The target is a Sigma-70 family RNA polymerase sigma factor from Planctomycetota, possibly one domain of it.

Target sequence: MREDVLEHFVRELTGHQNRLYGYIYSLVGDHDRAADVLQETNLALWRRAAEYDPARPFLPWAFGVARMQVLAHLRDRRRDRLLLDAELAELLAEDVQRESAKLDRIQAALRECLGKLSEANRELVERRYFRSEPLEQIAQRAGRTLSAIKVALLRVRRQLGECVQRRLSADA

Starting binder, a nanobody, with both chains numbered straight through from their first residue: QVQLVETGGGLVQPGGSLRLSCTASGFTFSRYIMTWYRQAPGKQRELVAVIGNDGSSTNYTDSVRGRFTISRDNTKNMVYLQMNSLKPEDTAVYYCNVIGNNSWGQGTQVTVSS

A model of the two together, with the target as the first chain:
Amino acid sequence: MREDVLEHFVRELTGHQNRLYGYIYSLVGDHDRAADVLQETNLALWRRAAEYDPARPFLPWAFGVARMQVLAHLRDRRRDRLLLDAELAELLAEDVQRESAKLDRIQAALRECLGKLSEANRELVERRYFRSEPLEQIAQRAGRTLSAIKVALLRVRRQLGECVQRRLSADA
Amino acid sequence: QVQLVETGGGLVQPGGSLRLSCTASGFTFSRYIMTWYRQAPGKQRELVAVIGNDGSSTNYTDSVRGRFTISRDNTKNMVYLQMNSLKPEDTAVYYCNVIGNNSWGQGTQVTVSS
């Protein structure tokens, strides 16, 4: 029972290191800092292994822990640079590697893909991700339901992820 | 830069024992979760064992559980794999690593044959 949960946890942790690295790197933008934060994240997850619920997806829980470690790491540097939102970072995590040049390409591709969004979708991204407005407030201002805003954000995130992936492949 | 040197491999008969060692440098060893992997000819590299940063927590793949023991010495920056009751299926190149590192050492060859 506990042994089975621990074995599952170890498999998930070791198998998802690249995705965890990609998530952290997209938030901090620096290889050395991402490597440090990844190790602090691994330790934090390891200490919490007994809290892991194997009936729930590993990565959302692990990304939550990683975000807390990123925020702790960046407290002395807040407002120094624009960070990707955690939800966007999750969409891009698989494509990010440990190379800073690849992150630069991803950020450039994201900027271009943001420019291709419709005005309505660009405003939605700006309010949610750059202004950090709560979804309820965004829905109220748009005259739409909360569910409609959530669906719209999901679609925009998927569109951005696909656009970035196409651009990274084309640059090969 | 993470540097890992594996030693202790060799040729051994079925039922025999070997102790692998890994010397680590270039990082703060006591803060890292350490692993052993192995790669048999024509197969993908697979996880064998994992040990937490202070040595108190370990786990193993099912095929080696009860036969292999991972341990570490944080004062010497060493991780070990004691391999008992060796089988021909354990024949592989064995690698140590830190979790999150994609660079690998040369490994150490373990060959179990009659």

Everything said here about structure or binding was computed by a model; none of it was measured in a lab.

### Trial 1: G100A

G100A in the binder, when compared with the template (here the starting design), was predicted to produce looser binding. The template stayed as it was.

Gly100 is in CDR3, and in the template it made only slight contact with the target's Gln17. With alanine there, the model no longer settled on a placement of the binder it could trust. The mutation adds just one methyl group, so my inference is that there was little spare room at this spot.

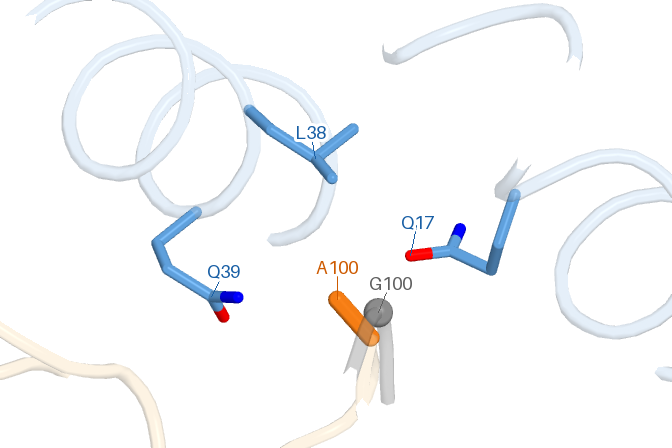
Close-up of G100A, with the old side chain in gray, the new one in orange and the target's Gln17, Leu38 and Gln39 in blue. These views use one predicted model apiece and draw its polar contacts as dashes; the text follows the consensus of the predictions, so the two can differ.

### Trial 2: S57K

Applied to the template, S57K was predicted to favor binding, by a clear margin. It became the new template.

Residue 57 is in CDR2, where Ser57 had rested against the target's Trp46. Lys57 leaned on the same tryptophan. The binder's Leu47, itself unchanged, also picked up a contact with the target's Thr14. A likely reason is reach: lysine has a long, flexible chain that can cover more of a large aromatic ring than serine can.

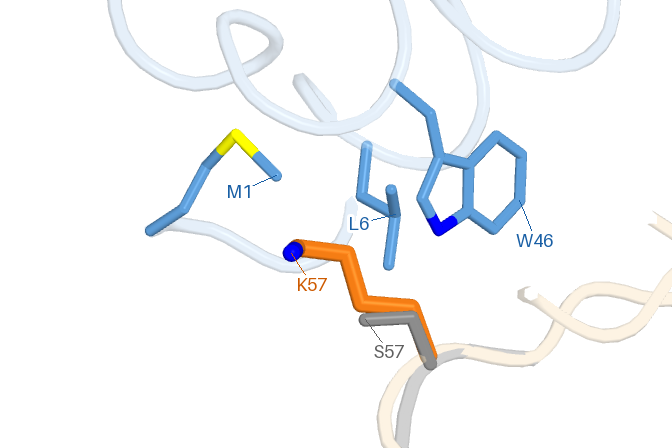
Close-up of S57K, with the old binder laid onto the new pose, near the target's Met1, Leu6 and Trp46.

### Trial 3: T58V/I99A

Predicted binding change for T58V/I99A: a large decrease. The template was kept.

Thr58, in CDR2, only grazed the target's Leu6. Ile99, in CDR3, did much more, sitting against Leu13, Thr14, Gln17 and Asn42. With both mutations in place, the model gave no dependable placement for either new residue. Alanine is much smaller than isoleucine and would probably leave that contact area poorly filled, but the two mutations were made together, so the loss can't be pinned on one of them.

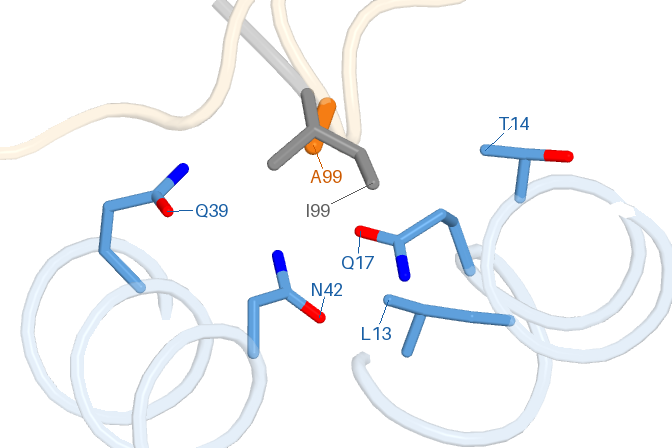
Close-up of I99A, near the target's Leu13, Thr14, Gln17, Gln39 and Asn42.

### Trial 4: N59S/G100F

N59S/G100F in the binder, when compared with the template, was predicted to produce much looser binding. The template did not change.

Asn59, in CDR2, had been in contact with the target's Glu7 and Val10, while the backbone of Gly100 hydrogen-bonded to Gln17. Neither set of contacts could be relied on in the variant, whose modelled pose was uncertain. Going from glycine to phenylalanine is a huge jump in size, which may well have been disruptive, though this pair doesn't separate its effect from that of N59S.

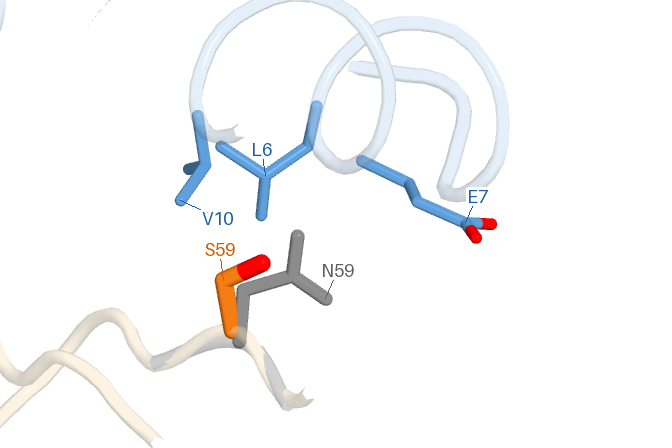
Close-up of N59S, with the variant laid onto the earlier design's pose, near the target's Leu6, Glu7 and Val10.

### Trial 5: T58E

Applied to the template, T58E was predicted to be binding-neutral. It was not carried forward.

Thr58 touched the target's Leu6 only lightly, and Glu58 did the same. The one other change was inside the binder, where the backbone of Gly100 gained a hydrogen bond to the binder's own Arg98. A side chain with so little contact probably has little say in binding, even when it gains a negative charge.

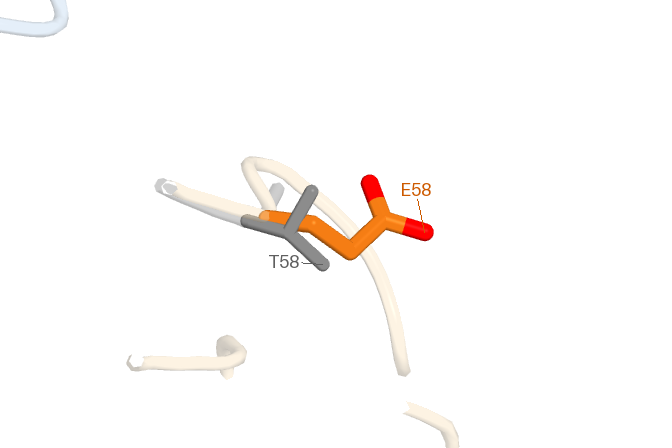
Close-up of T58E, where no target residue is close enough to be drawn.

### Trial 6: I33V

Predicted binding change for I33V: a large decrease. The template stayed in place.

Ile33 is in CDR1, and it sat against the target's Asn42, Leu43 and Trp46. Valine is also greasy but one carbon smaller, and with it the model lost confidence in the whole arrangement. The inference is that this spot needs isoleucine's full size, not just its water-avoiding character.

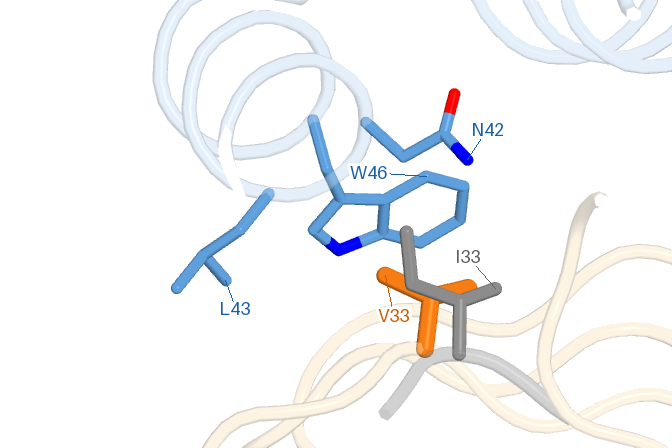
Close-up of I33V, near the target's Asn42, Leu43 and Trp46.

### Trial 7: N59R

N59R in the binder, when compared with the template, was predicted to produce much looser binding. The template was unchanged.

Asn59 had contacted the target's Glu7 and Val10. Arg59 kept Val10 and added Leu6, but lost Glu7. That is a surprise on charge alone, since arginine and glutamate attract each other. The contacts don't really explain how large the predicted drop was; arginine's bulk is one possible cause.

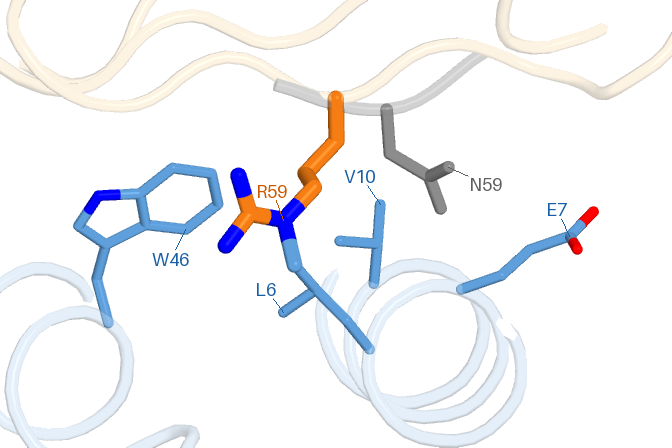
Close-up of N59R, near the target's Leu6, Glu7, Val10 and Trp46.

### Trial 8: V50Y

Applied to the template, V50Y was predicted to disfavor binding strongly. The template carried on as before.

Val50, in CDR2, nestled against the target's Val10 and Trp46. With tyrosine there, no reliable pose came out of the modelling. Tyrosine is far larger than valine and carries a polar hydroxyl, so the simplest inference is that it didn't fit in a space that suited a small, greasy side chain.

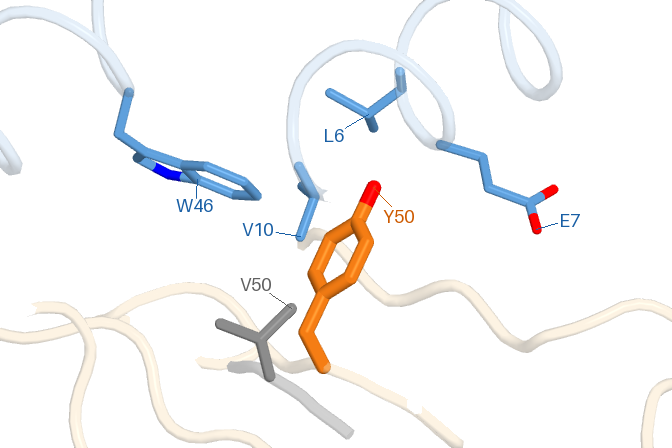
Close-up of V50Y, near the target's Leu6, Glu7, Val10 and Trp46.

### Trial 9: Y32R

Predicted binding change for Y32R: a clear increase. This mutation was carried into the new template.

Tyr32, in CDR1, had lain against the target's Gln39, and Arg32 did too. The other shifts looked unhelpful if anything: the binder's Arg31 came near the target's Arg47, which has the same charge, and Ile33 lost its contact with Leu43. So the contacts don't account for the gain. One possible reason is general charge attraction, because the target has acidic Asp36 and Glu40 in this area, but Arg32 formed no salt bridge in the model.

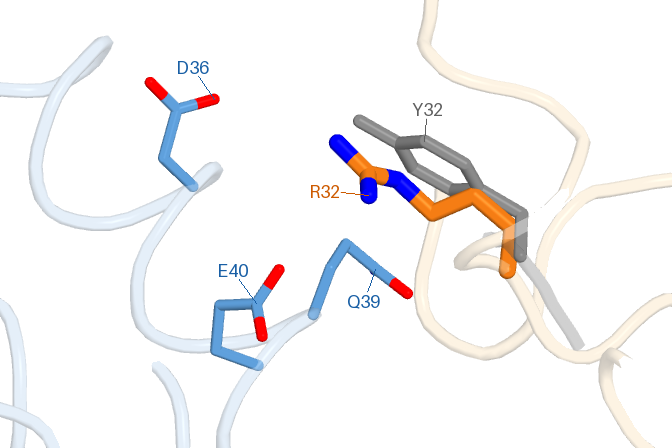
Close-up of Y32R, near the target's Asp36, Gln39 and Glu40.

### Trial 10: K57A

K57A in the binder, when compared with the template, was predicted to produce looser binding. Lys57 therefore stayed.

In the template, Lys57 reached both Met1 and Trp46 of the target. Ala57 still met Trp46 but no longer touched Met1. This fits the trial of S57K: a short side chain can touch the tryptophan, but a long one seems to cover more of the surface around it.

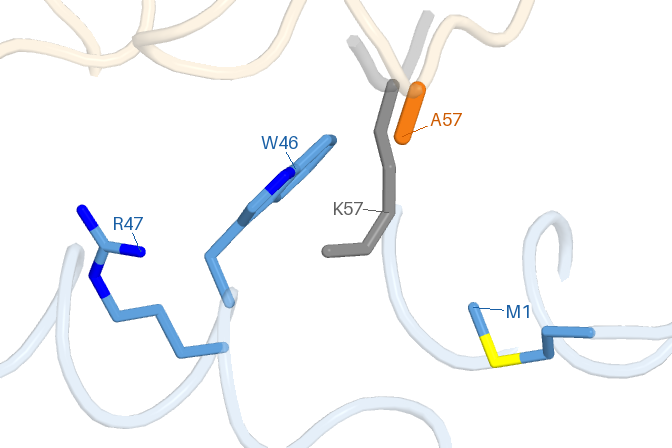
Close-up of K57A, near the target's Met1, Trp46 and Arg47.

### Trial 11: N59T/I99L

Applied to the template, N59T/I99L was predicted to favor binding, again by a clear margin. Both mutations went into the new template.

Thr59 kept all of Asn59's contacts, with the target's Leu6, Glu7 and Val10. Leu99 likewise kept Ile99's contacts with Leu13, Thr14, Gln17 and Asn42. Its backbone still hydrogen-bonded to Gln39, and now to Asn42 as well. Elsewhere, Lys57 reached Leu6, and the backbone of Gly100 hydrogen-bonded to Gln17. Both swaps were modest in size, which may be why the existing contacts survived, but how much each contributed is unknown.

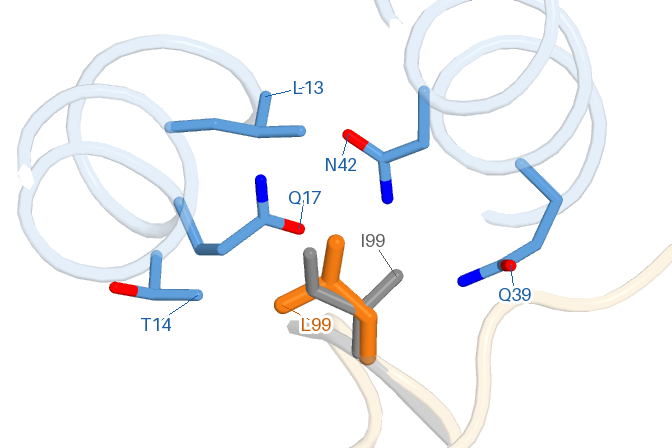
Close-up of I99L, near the target's Leu13, Thr14, Gln17, Gln39 and Asn42.

### Trial 12: G100V

Predicted binding change for G100V: a large decrease. The template held.

The backbone hydrogen bond from Gly100 to the target's Gln17 disappeared, and Val100 only brushed Gln17, Leu38 and Gln39. The effects spread. Leu47 lost Thr14, Lys57 lost Leu6 and Thr59 lost Glu7. In partial exchange, Lys57's side chain hydrogen-bonded to the backbone of Trp46, and the binder's Arg65 met Glu3. Valine's branched bulk probably pushed the loop out of a close fit.

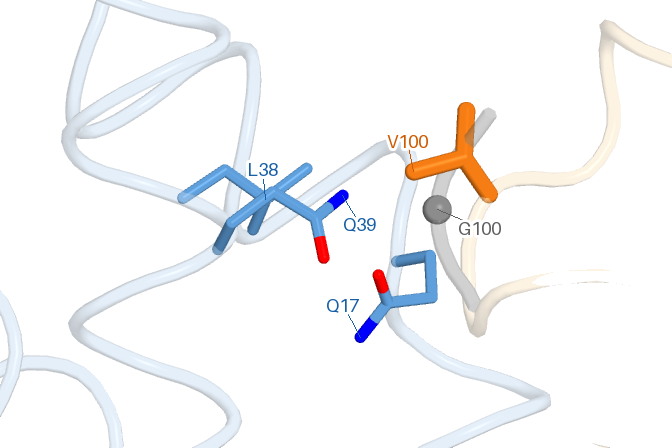
Close-up of G100V, near the target's Gln17, Leu38 and Gln39.

### Trial 13: T58P/L99R

T58P/L99R in the binder, when compared with the template, was predicted to produce much looser binding. Neither mutation was kept.

Thr58 had offered only its light touch on Leu6, whereas Leu99 had its full set of contacts with Leu13, Thr14, Gln17 and Asn42, plus the backbone hydrogen bonds to Gln39 and Asn42. None of this could be placed with confidence in the variant. A charged arginine is a poor match for greasy Leu13, which is a plausible reason, but proline's stiffness could also have contributed.

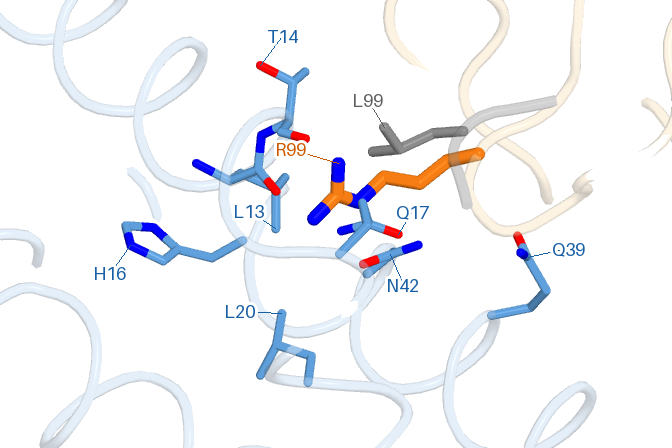
Close-up of L99R, with the variant laid onto the earlier design's pose, near the target's Leu13, Thr14, His16, Gln17, Leu20, Gln39 and Asn42.

### Trial 14: S30Y

Applied to the template, S30Y was predicted to be binding-neutral. The template was left alone.

Ser30, in CDR1, had no lasting contact with the target, and neither did Tyr30. Even a big aromatic side chain can't be expected to do much if it doesn't reach the other protein.

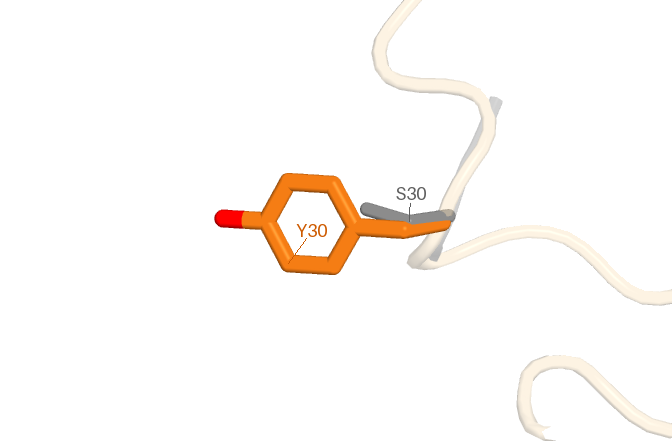
Close-up of S30Y, where no target residue is close enough to be drawn.

### Trial 15: G100S

Predicted binding change for G100S: a large decrease. The template was retained.

On paper, Ser100 looked well connected: its side chain hydrogen-bonded to the target's Gln17 and Gln39 and rested on Gln17. But the backbone hydrogen bond to Gln17 was gone, and Thr59 lost Glu7. The likely inference is that even a small side chain costs more here than its new hydrogen bonds return.

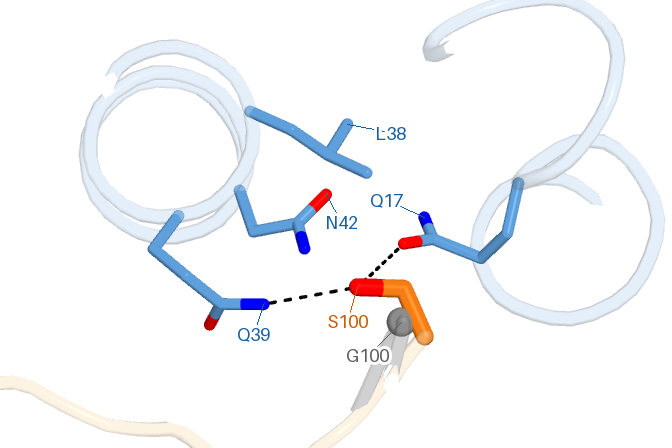
Close-up of G100S, near the target's Gln17, Leu38, Gln39 and Asn42.

### The overall best

The best design was the one from trial 11, which carries S57K, Y32R, N59T and I99L. It was predicted to bind far better than the starting design, with a confident modelled interface.

Best binder sequence: QVQLVETGGGLVQPGGSLRLSCTASGFTFSRRIMTWYRQAPGKQRELVAVIGNDGSKTTYTDSVRGRFTISRDNTKNMVYLQMNSLKPEDTAVYYCNVLGNNSWGQGTQVTVSS

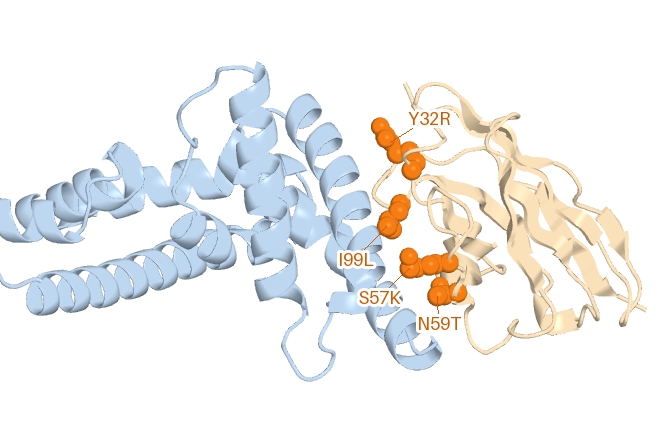
The whole final complex, with the target in pale blue, the binder in pale orange and the side chains that differ from the start as orange spheres.

### What this target wants from a binder

The predictions favor a greasy core with little tolerance for changes in size. Position 33 wants isoleucine, against Asn42 and Trp46; valine was too little. Position 50 wants something small and greasy like valine, between Val10 and Trp46; avoid tyrosine.

Position 99 appears to want a mid-sized greasy side chain near Leu13, Thr14, Gln17 and Asn42. Leucine did well there, but alongside N59T, and alanine and arginine failed only in pairs, so some doubt remains. Position 59 sits by Leu6, Glu7 and Val10. Threonine suited it in that same pair, while arginine alone was strongly disfavored.

Around the edge, position 57 favors a long lysine over serine or alanine, to reach across Trp46. Position 32 favors arginine over tyrosine, for reasons the contacts leave open. Arg31 and Arg65 formed salt bridges with Glu40 and Glu7 in the best model, though neither was ever mutated.

Keep glycine at position 100. Alanine, valine and serine were each predicted to hurt, and phenylalanine did poorly in a pair. Positions 30 and 58 offer little to gain: S30Y and T58E made no predicted difference.